The binder covers a patch of helices, loops and short strands on a ParM/StbA family protein from an unclassified Okeania, where charged side chains lie among aromatic and aliphatic ones. It is a 65-residue minibinder that meets this surface with two helices. All structures and binding effects described here are computed predictions, and none comes from an experiment.

Target sequence: MQRYDHGVERATKASTQPTTKKKIMMTANMKNLNSSHAEQMIPDSISIGIDNGNGRIKAISSKGLTARIKSLIHYLDSEQEMTDGGNESVFVEYVSGPRTELWEQRFVVGQQAYQFNPTGVLSTSDDREGKSKYALELTLAAIAPNITMDYTNVAIALSVHDAGAFCGIKNLINGEHTIRLNGRRCKVNLQLKVVKTEGIGAYASLLKSKKCTRQAQTVLLDIGFGTIIVSVYSSGAGKQIIPFPDMGAKSLYQRISNNLSVRKQLKRTGDIQLIQKAIESGNFIYGNNKISQFSIADIYLQELRPWVKNSLLAVLGKIDSYLDSAEFLFAIGGGSQLPKISQWLEKKGFEVVDDSEFINARGLLALAKREVNK

Starting binder: SDMTEEERRKLRRAVTKELRPLFEKMYSLVWKAAQKLDPGEGGQLFADFNQSFRDAAAYISAKLQ

This is the structural model for those sequences.
């Protein structure tokens, strides 16, 4: 479902920066006829490309900093304490700003959100509106590594699934937010400059690196957490986006979660987050407790084959006409990095992109930079 | 006779804590309605909803200062 129109427009309403008040204070101190203070008062500024995935939000900024945080959110109760999020989470207090329903709310984004409430954690993979509804919270987490100053302007390029959400996302994100990020108070001025459908950032990156050409038909197979998305690009033929919901890597983890050996070992279904951690770490160890942990390596191999048949092969079967005519076939997304899957994809004629998880965010960053430069 | 600033802050926080899930429910309803409209009209519906909800939340918070 493609609703590409006015909702993808730049967030250009940020008319003036509050630096005027700072210039006024500095003017009061100019007995010595110093040079212009406007340049000294310019706040920190970054551009950022944000791939708003339902499993993880991935971002890369003009400072070269990246974020890779699970799209999991937990709003803290009064007895729950904010701590340091570490490398995998961000604690946020929303002190004030345009999201008045969030005033004084505290939340955590990422792996620690799951740890607070494993059964009730908010997951964008379980809520089709979650990427839009929680866009601010996820964005604040994505920018956190970049926020070292008291005031930062942030120009954002974001990918979305859903045209109905485009204008709503701008209204949820834009403006000056006074927050605490992992305990540090700051103000961020968020300006959504670009909203694009998923895949365009990756395609732009591939064109820039000369891995493909505009005139050739190019297929992108994006193996995400919840959804596999096939995008088709060609000169003069227009772009097509074909989503396959519920066929992403999560469905493999669900097969493992329901596997009889796992259920026999646990006396319940396996925890998706622990399965994902075991697979992504490469050690295939389920669980953190040294006494009760166990290997899922054999179970992964058992479940991989039917998952490939029912997901990847089914997708390829549905798009075979595009595969026949395409000059370039690329695989991207975190699922392209699953053990044994990159080799399988190469045998099917796909090039698995080296920067498969960040390629979309990188292309979006380039778009954000262009809008800032006009 | 009147509440302290700390007691007022606690009341504001308690009220605001309940506003978020109400926003989420209304967001879902408005999103579904917007899906049935032209993209420009759907986008305007979202903008109007978001502004109206924020104004109401800000009004409540201001009255509890």
């Amino acid at each position: 479902m493609q609703r590409y129109d006015h909702g993808v427009e730049r967030a250009t309403k940020a008319s003036t920066q509050p630096t005027t008040k700072k210039k006024i204070m500095m003017t009061a101190n100019m007995k010595n006829l110093n040079s212009s203070h406007a340049e000294q008062m310019i706040p920190d500024s970054i551009s950022i490309g944000i791939d708003n995935g339902n499993g993880r939000i991935k971002a890369i900024s003009s400072k070269g900093l990246t974020a890779r945080i699970k799209s999991l959110i937990h709003y803290l109760d009064s007895e729950q304490e904010m701590t340091d999020g570490g490398n995998e989470s961000v604690f946020v207090e929303y002190v004030s700003g345009p999201r008045t329903e969030l005033w004084e709310q505290r939340f955590v984004v990422g792996q620690q959100a799951y740890q607070f409430n494993p059964t009730g954690v908010l997951s964008t993979s379980d809520d089709r509106e979650g990427k839009s509804k929680y866009a601010l919270e996820l964005t604040l987490a994505a920018i956190a590594p970049n926020i070292t100053m008291d005031y930062t302007n942030v120009a954002i390029a974001l990918s979305v699934h859903d045209a109905g959400a485009f204008c709503g996302i701008k209204n949820l994100i834009n403006g000056e937010h006074t927050i605490r990020l992992n305990g540090r108070r700051c103000k961020v001025n968020l300006q959504l400059k670009v909203v694009k459908t998923e895949g365009i950032g990756a395609y732009a990156s591939l064109l820039k690196s000369k891995k493909c050409t505009r005139q050739a038909q190019t297929v992108l197979l994006d193996i995400g957490f919840g959804t596999i998305i096939v995008s088709v690009y060609s000169s003069g033929a227009g772009k097509q986006i074909i989503p396959f919901p519920d066929m992403g890597a999560k469905s493999l983890y669900q097969r493992i979660s329901n596997n009889l050996s796992v259920r026999k070992q646990l006396k319940r279904t396996g925890d998706i987050q622990l399965i994902q951690k075991a697979i992504e770490s490469g050690n295939f160890i389920y669980g953190n407790n040294k006494i009760s942990q166990f290997s899922i390596a054999d179970i992964y191999l058992q479940e991989l084959r039917p998952w490939v048949k029912n997901s990847l092969l089914a997708v390829l079967g549905k798009i075979d006409s595009y595969l026949d005519s395409a000059e370039f076939l690329f695989a991207i997304g975190g699922g392209s990095q699953l053990p044994k899957i990159s080799q399988w994809l190469e045998k099917k004629g796909f090039e698995v992109v080296d920067d498969s998880e960040f390629i979309n965010a990188r292309g979006l960053l380039a778009l954000a930079k262009r809008e800032v430069n006009k | 006779s009147d509440m302290t600033e700390e007691e007022r802050r606690k009341l504001r926080r308690a009220v605001t804590k309940e506003l978020r899930p109400l926003f989420e429910k209304m967001y879902s309803l408005v999103w579904k309605a917007a899906q049935k409209l032209d993209p420009g009209e759907g986008g305007q519906l979202f903008a109007d909803f978001n502004q109206s909800f924020r104004d109401a939340a800000a009004y409540i918070s201001a009255k509890l200062q």

Binder helix 1 runs from the target's Glu101–Glu104 stretch toward target Glu129, Lys133 and Tyr134, while helix 2 reaches from target Gly168 to Thr100 and Trp103. Each step makes substitutions in the working design, the best binder so far, and is judged against it.

Step 1 combines R20K and A58P. In helix 1, Arg20 lies against target Tyr75 and Leu102; in helix 2, Ala58 rests on target Thr100 and Trp103. Following these substitutions, predicted binding is reduced, and the starting design stays. No reliable bound arrangement emerges. Proline probably disturbs helix 2, and lysine may cover less surface than arginine, but their effects cannot be separated.

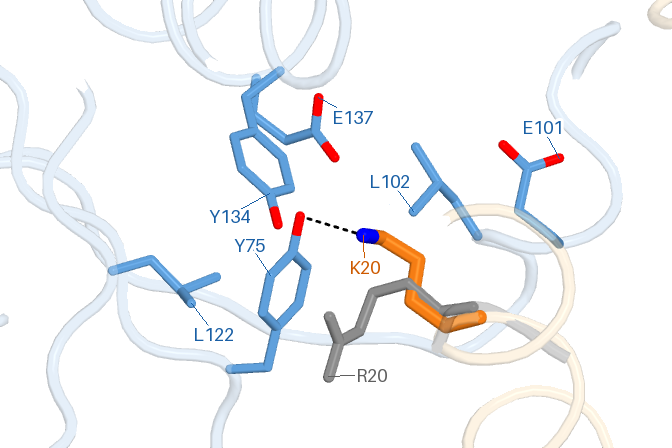
R20K near target Tyr75 and Leu102, with the old side chain gray, the new one orange and target residues blue. Each close-up shows one of several predicted models, with close polar atoms joined by dashes; only those that persist from model to model count as bonds in the text.

Step 2 places F46P and N50R in helix 2, where Phe46 covers target Gly168 and Asn50 grazes target Asn171 and Leu172. This variant is predicted to lose much of its affinity and is dropped. Its position on the target is uncertain. Proline lacks the amide hydrogen that a helix needs, making it a plausible cause, though the long arginine may also fit poorly.

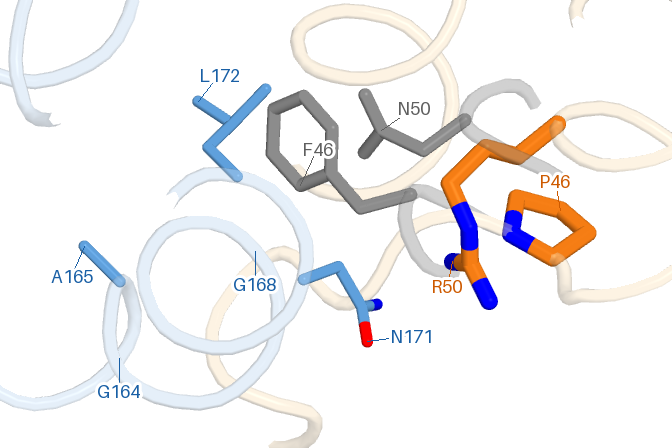
N50R and F46P beside target Gly168, Asn171 and Leu172.

Step 3 makes K32N and Q35Y late in helix 1. Lys32 only brushes target Glu129, and Gln35 has glancing contact with target Met1, Arg3, Asp162 and Gly164. Against the working design, computed affinity is similar, and neither substitution is kept. Asn32 finds no lasting partner, while Tyr35 leans on target Gly164. Binder Tyr27 and Ser28 settle against target Glu129, but binder Thr16 leaves target Trp103, so gains and losses may cancel.

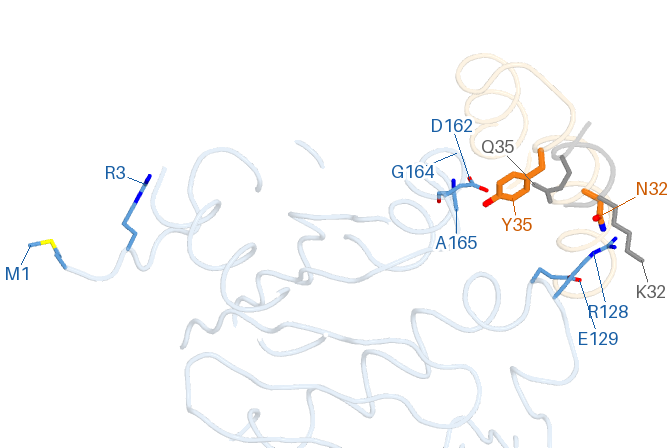
Q35Y and K32N with target Glu129, Asp162 and Gly164.

Step 4 introduces T16Y and W31R in helix 1. Thr16 nestles against target Glu101, Leu102 and Trp103, and Trp31 lies over target Glu129. With this pair, the binder is expected to hold the target more loosely, so it is set aside. There is no dependable complex to inspect. Tyrosine may be too large for the threonine's space, or arginine may replace the broad indole ring poorly.

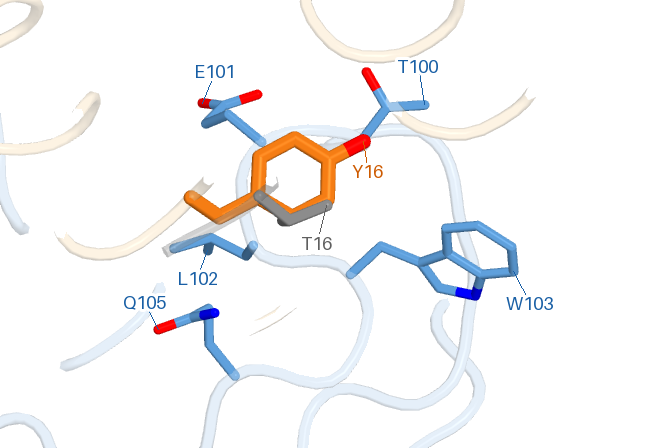
T16Y among target Glu101, Leu102 and Trp103.

Step 5 pairs R9G with F23I, both in helix 1. Arg9 just reaches target Glu104, whereas Phe23 sits against target Glu101 and Leu172. After the change, modelled binding is greatly reduced, and the working design stands. The variant cannot be placed with confidence. Glycine may loosen the helix, and the shorter, branched isoleucine may fail to span the surface under the ring.

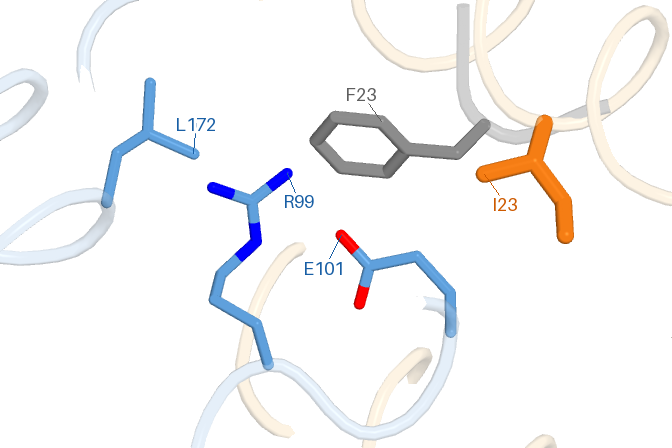
F23I next to target Arg99, Glu101 and Leu172.

Step 6 tests R13I and R54F. Arg13 in helix 1 hydrogen-bonds to the backbone of target Glu104 and lies near target Arg106. Arg54 in helix 2 bonds to the backbone of target Asn171 and, through its own backbone, to target Thr100, with target Arg99 close by. The variant gains a great deal of predicted affinity and becomes the working design. Ile13 rests on target Glu104, and Phe54 lies along target Arg99 and Glu101 while keeping the Thr100 bond. Binder Tyr27 also gains a hydrogen bond to target Ser132. Both substitutions plausibly trade repulsion between positive charges for packing on the carbon portions of target side chains, and neither can be credited alone.

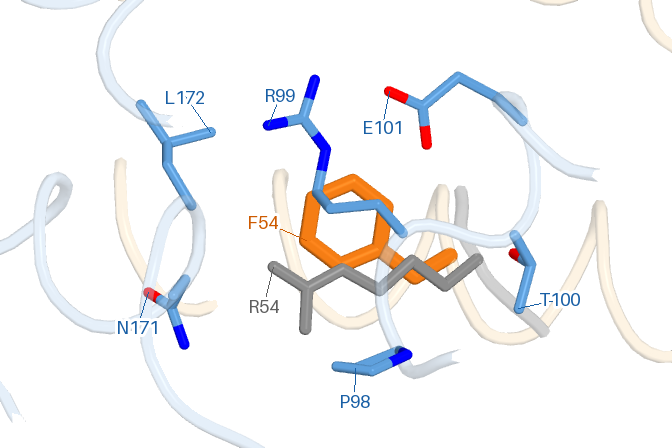
R54F with target Arg99, Thr100, Glu101 and Asn171.

Step 7 changes neighbors in helix 1 with F23D and E24Q. Phe23 contacts target Glu101 and Leu172, while Glu24 lies against target Lys133 and Tyr134 and hydrogen-bonds to the latter. Relative to the working design, predicted affinity is far lower, and the pair is discarded. No trustworthy placement results. Aspartate would put a negative charge near target Glu101, and glutamine would remove one that probably suits target Lys133.

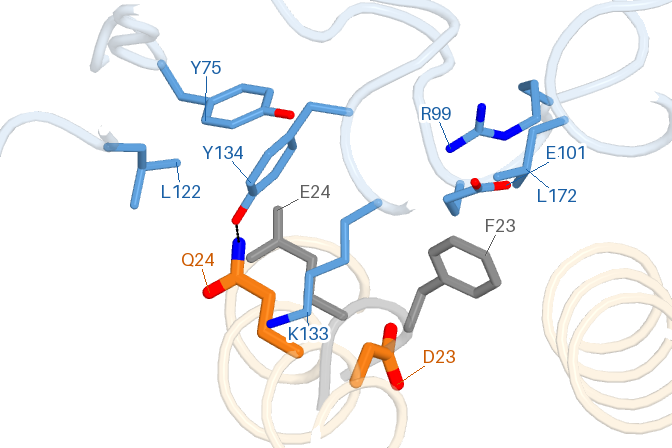
E24Q and F23D facing target Glu101, Lys133, Tyr134 and Leu172.

Step 8 applies R12N and F23E to helix 1. Arg12 forms a salt bridge with target Glu104, and Phe23 again spans target Glu101 and Leu172. This binder is modelled to bind much more loosely and is not retained. Its contacts are unresolved, but asparagine cannot keep the salt bridge, and glutamate seems ill suited to a site between an acid and a leucine.

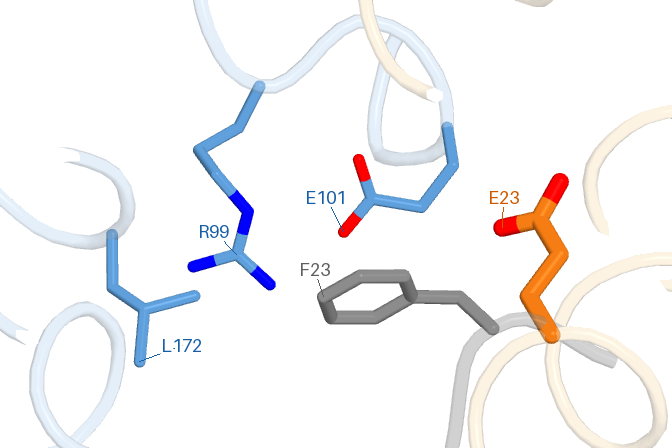
F23E, overlaid on the earlier design's pose, near target Arg99, Glu101 and Leu172.

Step 9 brings K17H and L19H into helix 1. Lys17, which formed a salt bridge with target Asp77 at the start, now only skims that residue and target Gln105; Leu19 lightly touches target Glu101. Following the substitutions, computed binding falls steeply, and both are dropped. No convincing complex appears, and such faint original contacts do not explain the loss. Histidine's weaker preference for helices may contribute.

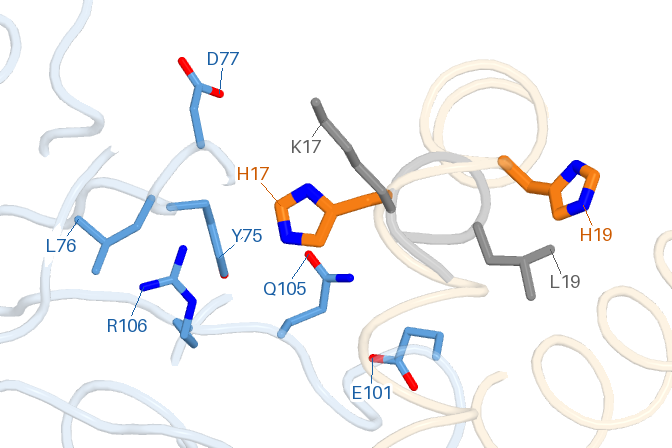
K17H and L19H, overlaid on the earlier design's pose, with target Asp77, Glu101 and Gln105.

Step 10 joins K17L in helix 1 to A47N in helix 2. Lys17 sits at the edge of target Asp77 and Gln105, and Ala47 at the edge of target Cys167 and Asn171. The variant loses predicted affinity, leaving the working design unchanged. Leu17 meets target Asp77, and Asn47 touches and hydrogen-bonds to target Asn171. However, binder Phe23 loses its packing, and binder Arg20 leaves target Leu102 and approaches the like charge of target Arg99. These shifts may outweigh the local gains.

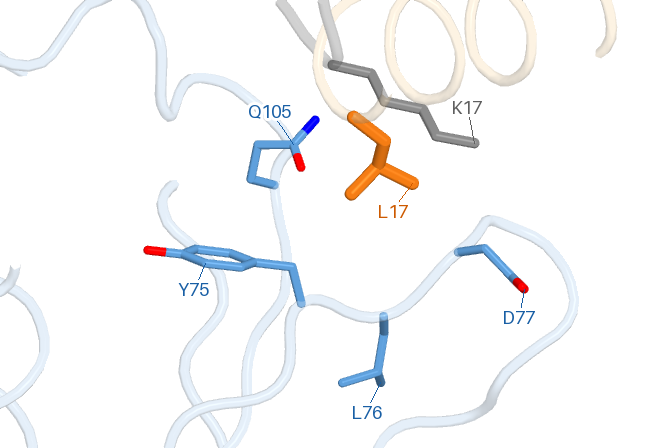
K17L beside target Asp77 and Gln105.

Step 11 is the single substitution P21L, at a helix 1 position with no persistent target contact. Compared with the working design, modelled affinity is higher, and Leu21 is carried forward. Leucine has no steady partner either. The backbone of binder Ile13 gains a hydrogen bond to target Gln105, while binder Ser28 loses its bond to target Glu129 and binder Phe53 eases off target Glu101. The likely benefit is indirect: a more regular helix once proline is gone.

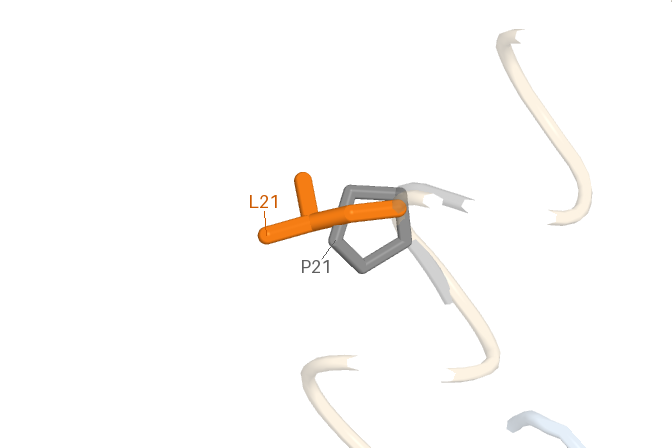
P21L, with no target residue near enough to be drawn.

Step 12 puts A47L and F53Y into helix 2, where Ala47 grazes target Asn171 and Phe53 grazes target Glu101. The resulting binder is predicted to bind more loosely and is set aside. Leu47 reaches target Cys167 and Tyr53 presses on target Glu101, but binder Phe23 and Phe54 both lose that glutamate. Phe54 moves onto target Leu172, and its backbone bond to target Thr100 passes to binder Ala57. The added bulk may displace more useful contacts.

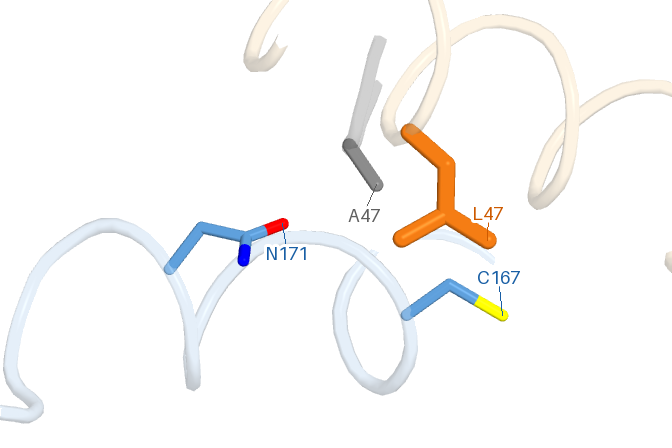
A47L near target Cys167 and Asn171.

Step 13 makes G43D and F46I in helix 2. Gly43 scarcely reaches target Cys167, and Phe46 covers target Gly168. Following this pair, predicted binding is enhanced, and both enter the working design. Asp43 fits against target Gly164, Ala165 and Cys167 and hydrogen-bonds to the backbone of target Phe166, Cys167 and Gly168, while Ile46 only brushes Gly168. Binder Ser28 regains its bond to target Glu129, and binder Trp31 reaches target Arg128. The carboxylate probably caps the start of a target helix, where backbone NH groups are exposed, although its contribution is not isolated.

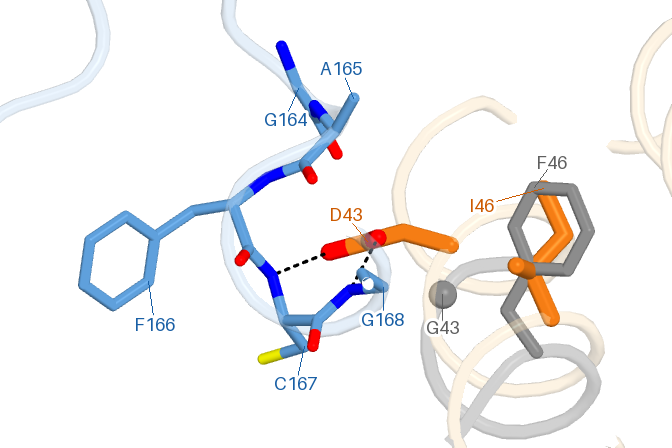
G43D and F46I along target Gly164 through Gly168.

Step 14 couples F23I in helix 1 with D43E in helix 2. Phe23 bridges target Glu101 and Leu172, and Asp43 holds the target backbone from Phe166 to Gly168. The variant suffers a large loss of computed affinity and is not kept. Ile23 retains only target Glu101, and Glu43 touches target Cys167 without the backbone bonds. Hydrogen bonds from binder Glu24 to target Tyr134 and from binder Tyr27 to target Ser132 also disappear. Since the substitutions preserve hydrophobic character and charge respectively, shape and length seem to matter at one or both sites.

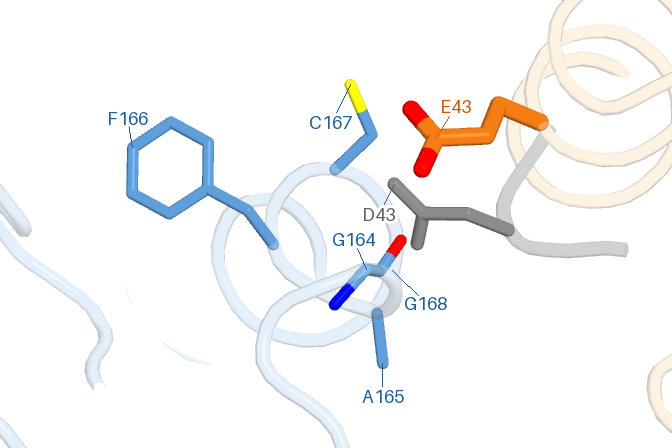
D43E beside target Phe166, Cys167 and Gly168.

The best design of the series is that of step 13. It carries R13I, P21L, G43D, F46I and R54F, and is predicted to bind far better than the start.

Final binder: SDMTEEERRKLRIAVTKELRLLFEKMYSLVWKAAQKLDPGEGDQLIADFNQSFFDAAAYISAKLQ

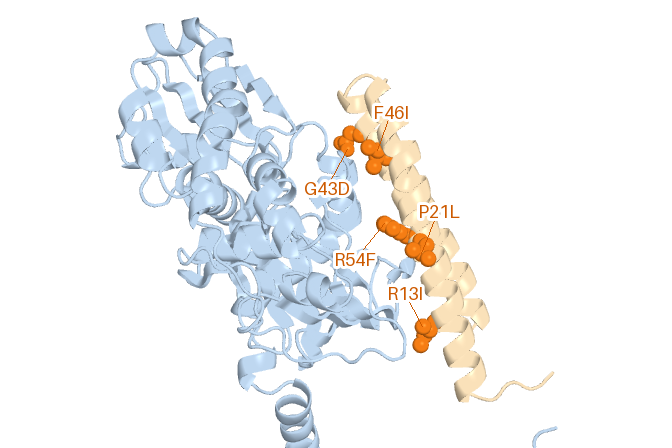
The whole final complex, with the target pale blue, the binder pale orange and side chains that differ from the start as orange spheres.

Against this target, the predictions favor phenylalanines at binder positions 23 and 54 around target Glu101, a nonpolar Ile13 on target Glu104, and a short, acidic Asp43 against the target's Phe166–Gly168 backbone. The favored design also keeps binder Arg12 paired with target Glu104, a compact Thr16 and a long Arg20 near target Glu101, and binder Glu24, Tyr27, Ser28 and Trp31 along the target's Arg128–Tyr134 region. Most of these preferences are inferred from paired substitutions. The predictions argue against proline within either helix, positive charges beside target Arg99 or Arg106, acidic or smaller replacements for binder Phe23, and added bulk that wins an edge contact at the cost of the central aromatic packing.